Student: The target is an AsnC family transcriptional regulator from Actinomycetes: MQARMSRWDEQKVLAPVDRCVAPRDLGYPLQAFVTAVVDQHRLEEVIDHLRDIAEVTEVVGISGAADLHIGVVAVDADDLYRVAGLILAVPGIERTTVSVAMRDAIPYRTRPLLERIAGEAG

The starting design is an 85-residue minibinder: SGIADELWEIFQELAEKTKGKLDKLLEFGKGDFEEYKEKKNRKEAVQKLNFVLDILYGLVDPENEEEAEKLYEKAKKLIEKLANQ

Predicted starting complex, target first:
Amino acid sequence: MQARMSRWDEQKVLAPVDRCVAPRDLGYPLQAFVTAVVDQHRLEEVIDHLRDIAEVTEVVGISGAADLHIGVVAVDADDLYRVAGLILAVPGIERTTVSVAMRDAIPYRTRPLLERIAGEAG
Amino acid sequence: SGIADELWEIFQELAEKTKGKLDKLLEFGKGDFEEYKEKKNRKEAVQKLNFVLDILYGLVDPENEEEAEKLYEKAKKLIEKLANQ
Repeated sequence: MQARMSRWDEQKVLAPVDRCVAPRDLGYPLQAFVTAVVDQHRLEEVIDHLRDIAEVTEVVGISGAADLHIGVVAVDADDLYRVAGLILAVPGIERTTVSVAMRDAIPYRTRPLLERIAGEAG
Repeated sequence: SGIADELWEIFQELAEKTKGKLDKLLEFGKGDFEEYKEKKNRKEAVQKLNFVLDILYGLVDPENEEEAEKLYEKAKKLIEKLANQ
């Protein structure tokens, strides 16, 4: 047996891969977006609570102040209902709207911009 | 009430236009209708009815989208009426 543990350091096997792993591959094939209206005075408290929900993949403040765009993943429709309920229960969230993602037409990416910059075409 | 019964019928029609088995989701929605009728946490119940509607609509089979849109808009108006009672 000639396993070399030192090769792991050179390959950066432990490097973060969050953006490289699709939620579908983790067993979460259903994706949704929750738009929330929040109490302005409790915005940071709301964000802290949302951080504790594992199914929340991102939270983005959107123009129009106090409105949040919340990315959510779930294993099925029943699971999505549960997660939406957890979000609604966060103190400071006044109402929510759920939109189920039907198709991931263009997944998150930056390669076309990197290629533009590297090719000096732009 | 007649508005609640009409809304429940729309939920069932939307579920029939999906590819999935949504029996459990519909059972959640029925619970929310009962919570609204019993006047327990009516504001929360109304928001949860919107959850069920939005999930059902989002899971509609694409070939049924036009019919489902009409049902969705009608359901949104009914929920709004319930919220204002």

Where do they meet?

Tutor: The binder's second and third helices cover a target patch of helix, including Ala77, Asp78, Tyr81 and Leu88, and strand, including Thr96 and Val98. Binder Leu25, Phe28, Asp32, Phe51, Val52 and Ile55 surround Tyr81, while Gln47 reaches the strand. All structures and binding effects here are computed predictions, not measurements.

Student: What does the first swap, Lys24Arg, do?

Tutor: It is predicted to boost binding, and becomes the incumbent, the best design so far and the basis for the next step. In the binder's second helix, Lys24 rests against target Asp78. Arginine keeps that contact and adds a salt bridge, probably because its broad guanidinium group meets the carboxylate more readily.

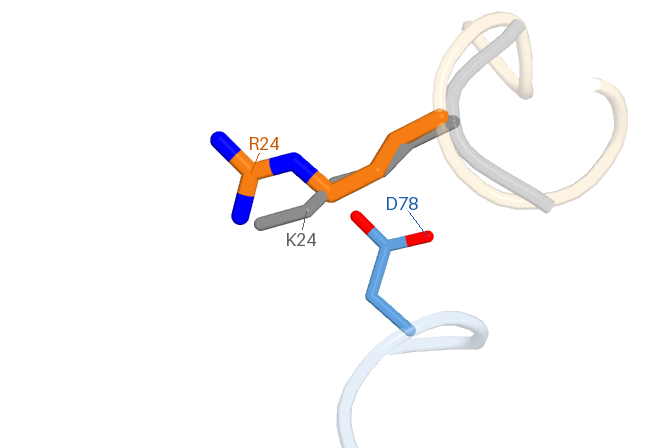
Lys24Arg beside target Asp78, with the old side chain gray, the new one orange and target residues blue. Dashes in these pictures mark polar contacts in a single prediction; the text counts only contacts that most of the models share.

Student: And Gln47His, in the third helix?

Tutor: Predicted affinity falls sharply. Gln47 lies against target Leu88 and Arg95 and hydrogen-bonds to the backbone of Glu94 and Thr96. With histidine, the binder has no reliable placement. A shorter, stiffer side chain may be unable to reproduce the amide's bonds to the strand.

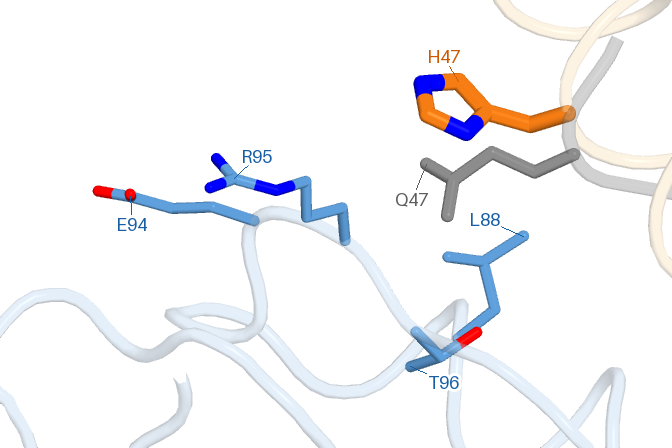
Gln47His with target Leu88, Glu94, Arg95 and Thr96.

Student: What about Leu25Ile?

Tutor: A large predicted loss. Binder Leu25 touches target Tyr81, and its backbone hydrogen-bonds to Asp78. Isoleucine leaves the complex uncertain despite being similarly hydrophobic, so branching next to the backbone may fit poorly here.

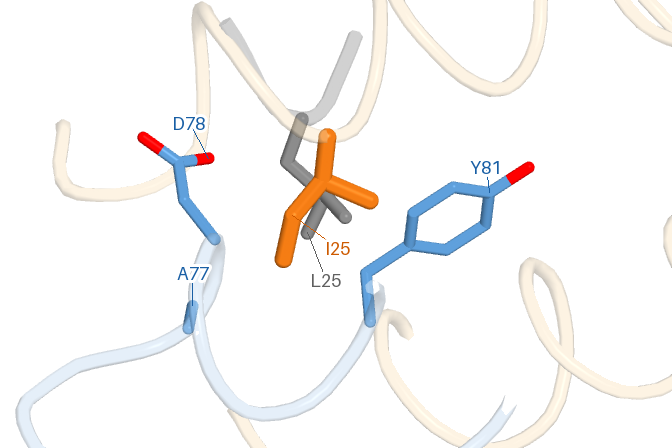
Leu25Ile with target Ala77, Asp78 and Tyr81.

Student: How does Leu59Tyr fare?

Tutor: It is predicted to bind far more weakly. Leu59, in the third helix, only grazes target Leu30, Ala77 and Val100. Tyrosine yields no dependable arrangement, perhaps because its long ring and hydroxyl suit this nonpolar corner badly.

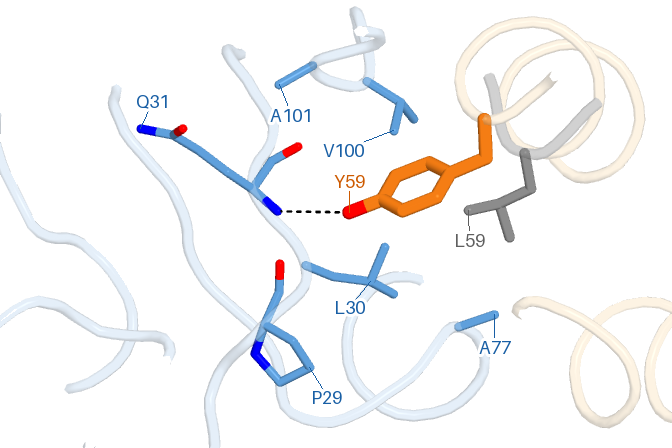
Leu59Tyr with target residues including Leu30, Ala77 and Val100.

Student: And Asp54Trp, on the same helix?

Tutor: That is predicted to be strongly deleterious. Binder Asp54 brushes target Thr97, Val98 and Val100, and with tryptophan the docking becomes doubtful. Such light contacts explain little, though added bulk or lost charge could matter.

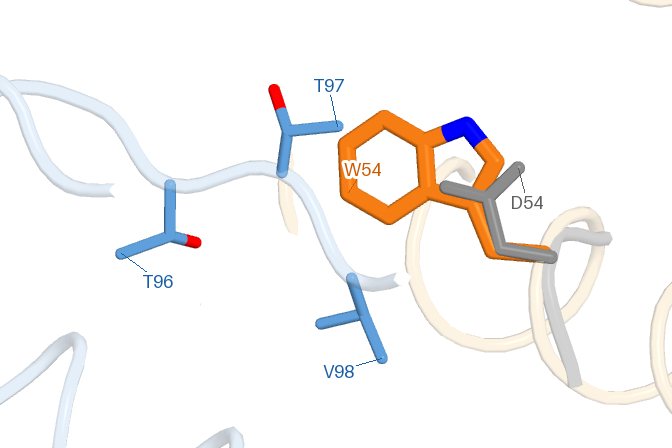
Asp54Trp with target Thr96, Thr97 and Val98.

Student: What happens with Ile55Trp?

Tutor: It is predicted to diminish binding greatly. Binder Ile55 nestles against target Ala77, Leu80 and Tyr81, in the middle of the interface. No convincing complex emerges with tryptophan, suggesting that the indole is too large for this space.

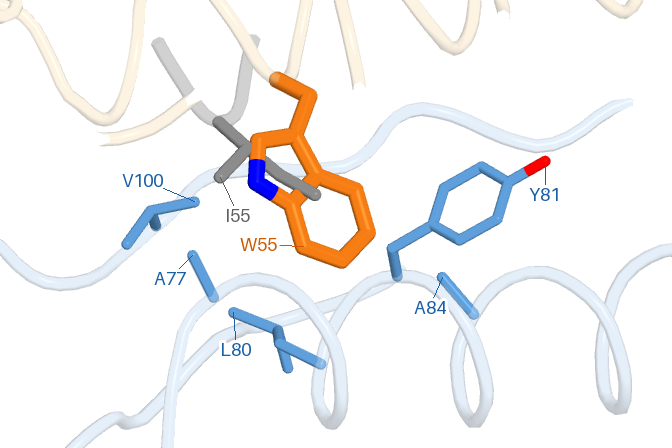
Ile55Trp with target residues including Ala77, Leu80 and Tyr81.

Student: What does Asp54Glu do?

Tutor: Predicted affinity rises, and Glu54 joins Arg24 in the incumbent. Glutamate keeps the charge on a longer chain, yet only skims target Val98 and Val100. Elsewhere, binder Leu59 settles against target Leu30 and Ala77, while Gln47 loses its bond to the Glu94 backbone. The benefit may come from a small shift in how the helix sits.

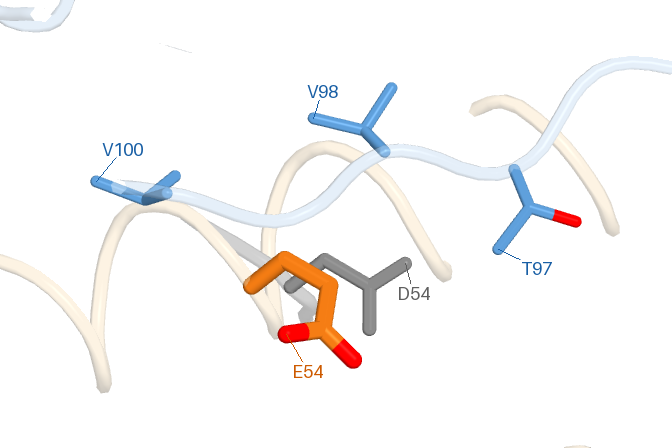
Asp54Glu with target Thr97, Val98 and Val100.

Student: And Ile55Tyr?

Tutor: A large loss is predicted. Isoleucine's fit against target Ala77, Leu80 and Tyr81 gives way to an uncertain placement. As with tryptophan, a big aromatic ring seems unable to replace the compact aliphatic group.

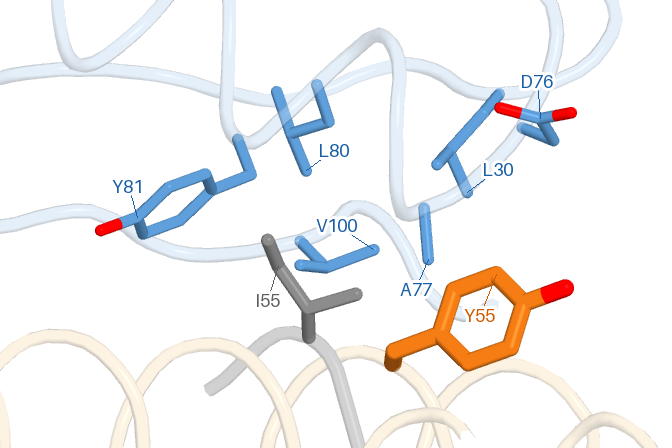
Ile55Tyr with target residues including Ala77, Leu80 and Tyr81.

Student: What about Asp32Gly, in the second helix?

Tutor: It is predicted to bind much more weakly. Asp32 hydrogen-bonds to target Tyr81, and the glycine variant cannot be placed with confidence. Glycine removes the bonding side chain and may also loosen the helix.

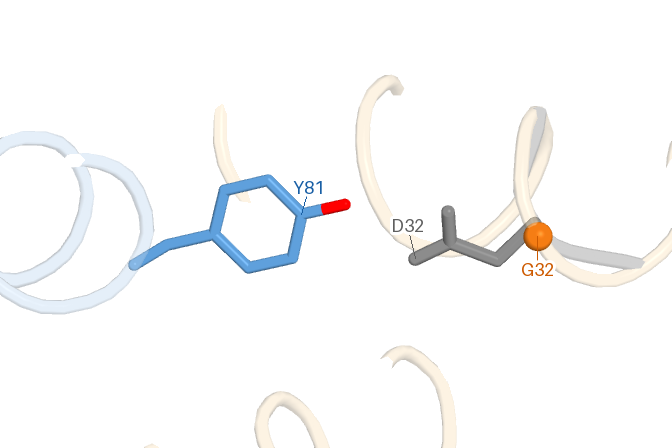
Asp32Gly near target Tyr81, with the variant laid onto the earlier design's pose.

Student: How does Leu25Glu turn out?

Tutor: Predicted affinity drops steeply. Where leucine lies against target Tyr81, glutamate gives no trustworthy complex. It would put a negative charge near target Asp78 and sacrifice nonpolar contact. Given the isoleucine result, both shape and chemistry seem to count.

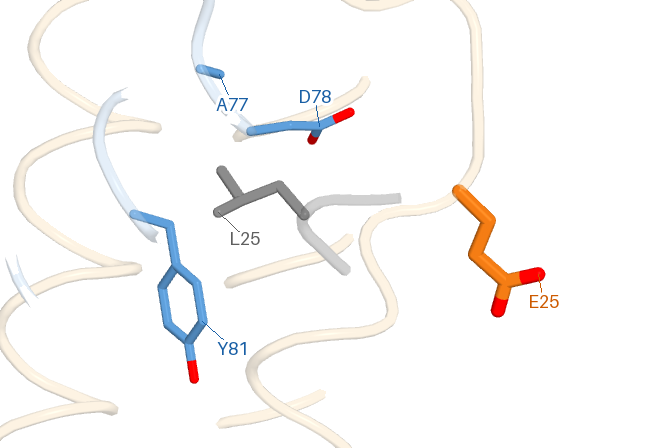
Leu25Glu laid onto the earlier design's pose, with target Ala77, Asp78 and Tyr81.

Student: What if Arg24Lys restores the original residue?

Tutor: That is predicted to diminish binding, so arginine stays. Both side chains touch target Asp78, and in this comparison neither makes a salt bridge. The preference agrees with the first step, but these contacts don't explain it.

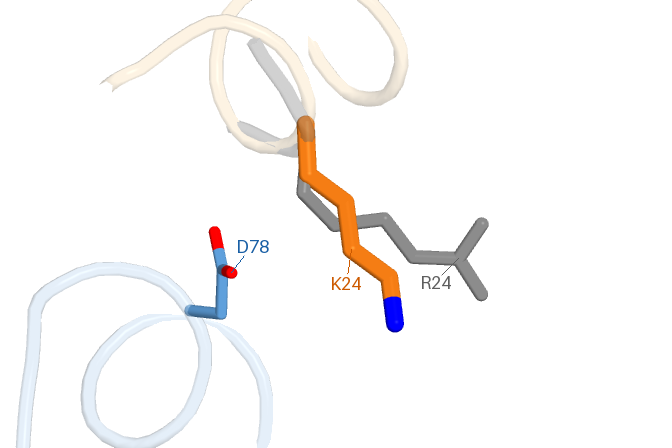
Arg24Lys beside target Asp78.

Student: And Ile55Trp again, now with Glu54 present?

Tutor: Again it is predicted to be strongly deleterious. Isoleucine's contacts with target Ala77, Leu80 and Tyr81 have no dependable replacement. The neighboring glutamate apparently makes no extra room for the ring.

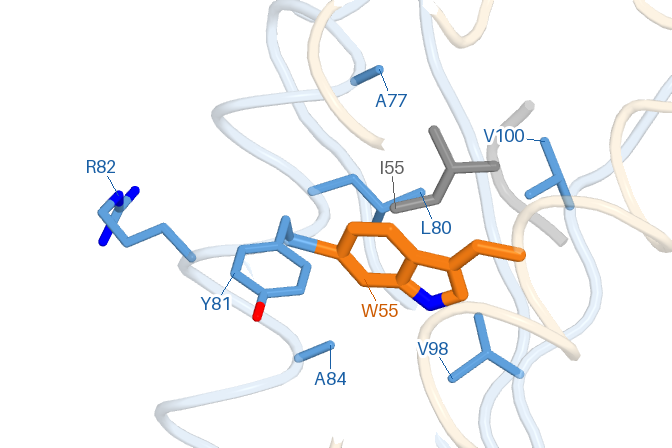
Ile55Trp with target residues including Ala77, Leu80, Tyr81 and Ala84.

Student: What does Glu54Ile do?

Tutor: It brings a large predicted loss. Glu54 sits lightly by target Val98 and Val100, which might seem good partners for isoleucine, yet the binding geometry becomes unreliable. Both acids outperform both hydrophobic residues tried here, so this position probably prefers charge or polarity.

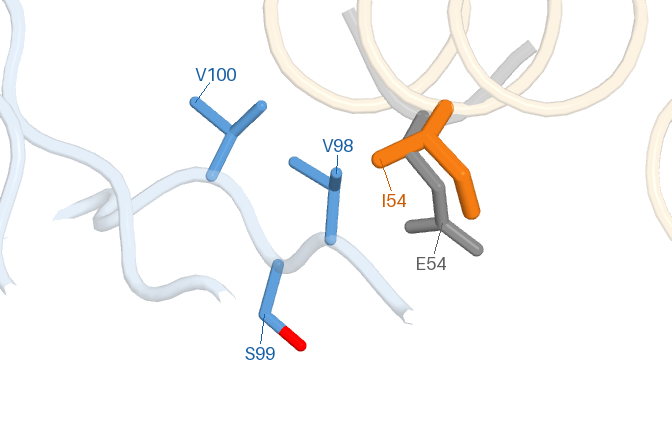
Glu54Ile with target Val98, Ser99 and Val100.

Student: And Asp32Thr?

Tutor: Predicted affinity falls a long way, with no settled docking. Threonine can form hydrogen bonds, but may lack the reach or charge that aspartate offers target Tyr81. Together with glycine, it points to a need for the carboxylate.

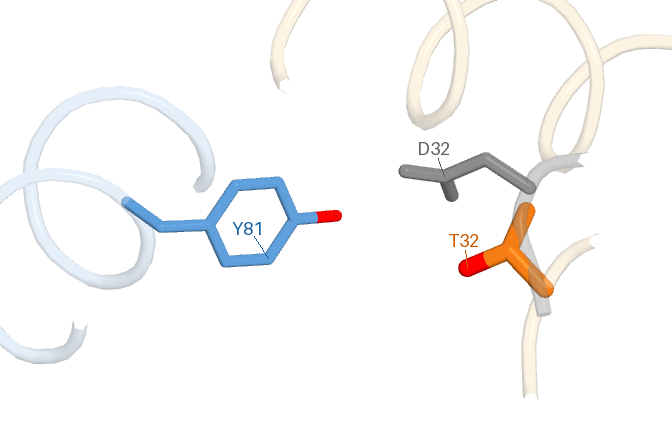
Asp32Thr beside target Tyr81.

Student: What about Phe28Arg, a helical turn away?

Tutor: It is predicted to bind more tightly and becomes the incumbent. Phe28 lies against target Asp78 and Tyr81. Arginine keeps the tyrosine contact and forms a salt bridge with Asp78, plausibly a better match for an acid beside a ring. Binder Arg24 also gains a salt bridge to target Asp76, Leu25 meets Ala77, and Asp32 presses against Tyr81. Leu25's backbone bond to Asp78 and Leu59's packing with target Leu30 are lost.

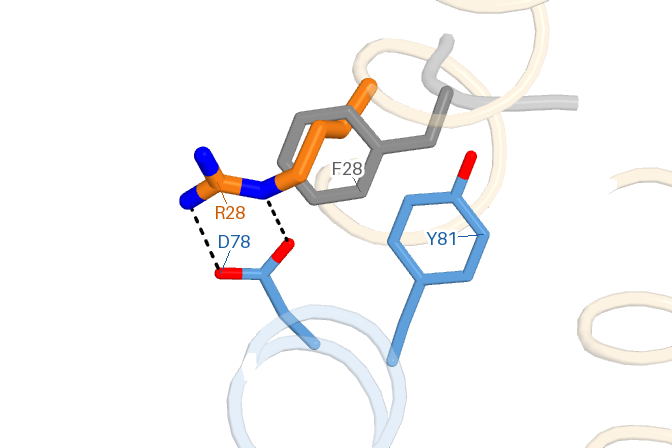
Phe28Arg with target Asp78 and Tyr81.

Student: How does Phe33Ala compare?

Tutor: It is predicted to be neutral and isn't kept. Neither residue at this second-helix position steadily touches the target. The bridge from binder Arg24 to Asp76 disappears, as do contacts from Leu25 to Ala77 and Phe51 to Thr96, without evident cost.

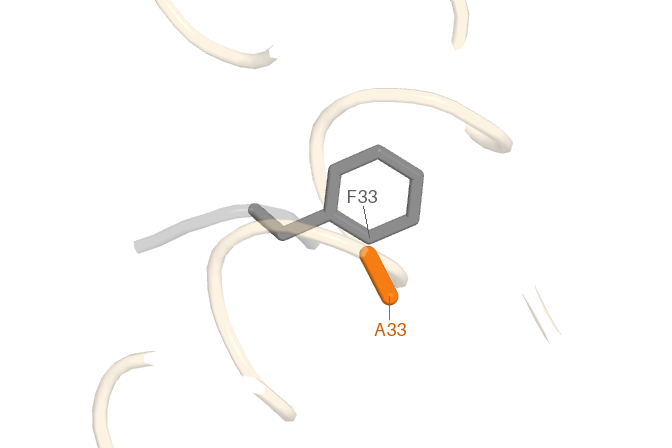
Phe33Ala, with no target residue close enough to draw.

Student: And Gly58Asn, in the third helix?

Tutor: That is predicted to diminish binding greatly. Gly58 scarcely reaches target Val100 and Met102. Asparagine makes firmer contact with Val100, but binder Leu25 loses its contact with Ala77. The added side chain may disturb the binder's seating, though the contacts hardly explain so large an effect.

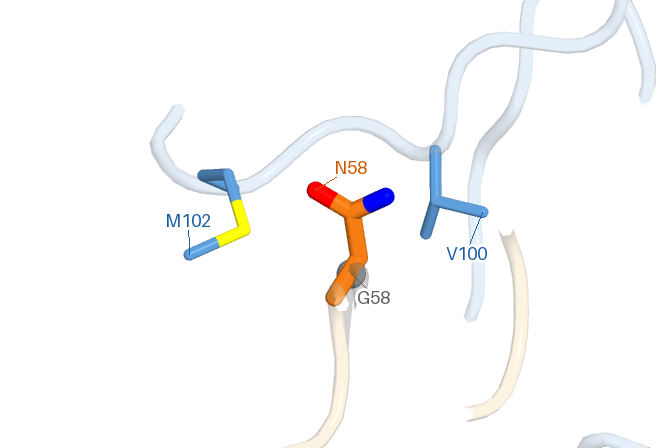
Gly58Asn with target Val100 and Met102.

Student: What happens with Lys48Arg?

Tutor: Predicted affinity is about unchanged, so lysine stays. From the third helix, Lys48 touches target Tyr81 and Leu88. Arginine retains only Tyr81, and binder Phe51 loses Thr96. Either long, positive side chain seems acceptable.

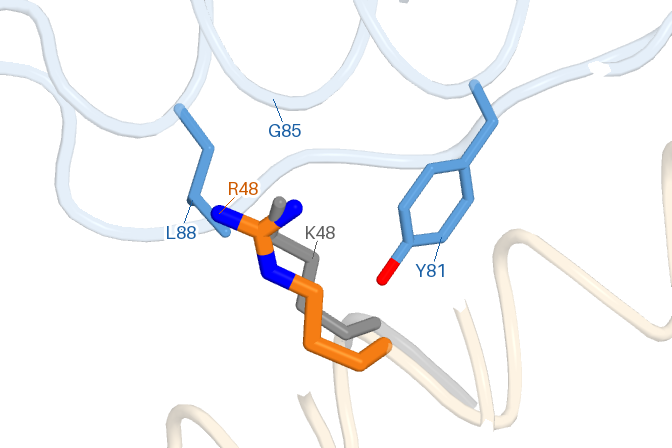
Lys48Arg with target Tyr81, Gly85 and Leu88.

Student: And Phe51Ile?

Tutor: It is predicted to be neutral, leaving the incumbent in place. Binder Phe51 spans target Tyr81, Ala84, Leu88, Thr96 and Val98. Isoleucine keeps Tyr81, Ala84 and Val98, while binder Gln47 loses a hydrogen bond to Thr96. Covering the hydrophobic center may be enough.

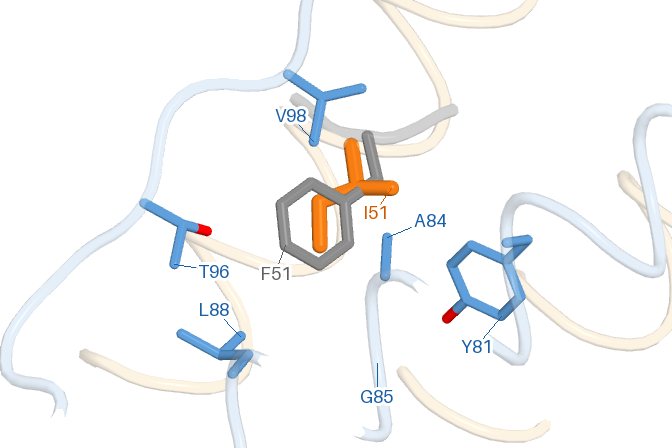
Phe51Ile with target residues including Tyr81, Ala84, Leu88, Thr96 and Val98.

Student: Which design is best overall?

Tutor: Lys24Arg + Phe28Arg + Asp54Glu, with a confidently modelled interface and a large predicted gain over the start. Its sequence is: SGIADELWEIFQELAEKTKGKLDRLLERGKGDFEEYKEKKNRKEAVQKLNFVLEILYGLVDPENEEEAEKLYEKAKKLIEKLANQ

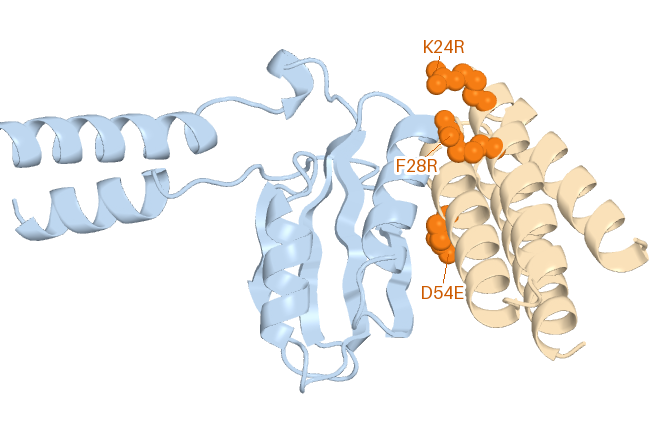
The final complex, with the target pale blue, the binder pale orange and side chains that differ from the start as orange spheres.

Student: So what does this target want from a binder?

Tutor: The predictions favor arginines at binder positions 24 and 28, facing target Asp76 and Asp78, and a close fit around target Tyr81. That fit uses leucine at 25, a hydrogen-bonding aspartate at 32, compact isoleucine at 55 and a hydrophobic residue at 51, either phenylalanine or isoleucine. Along the target's strand, they favor glutamine at 47, an acid at 54, preferably glutamate, and glycine over asparagine at 58. Alanine at 33 and arginine at 48 are tolerated.

They disfavor large aromatics at 55 or 59, hydrophobic residues at 54, isoleucine or glutamate at 25, and giving up the hydrogen-bonding groups of Asp32 and Gln47.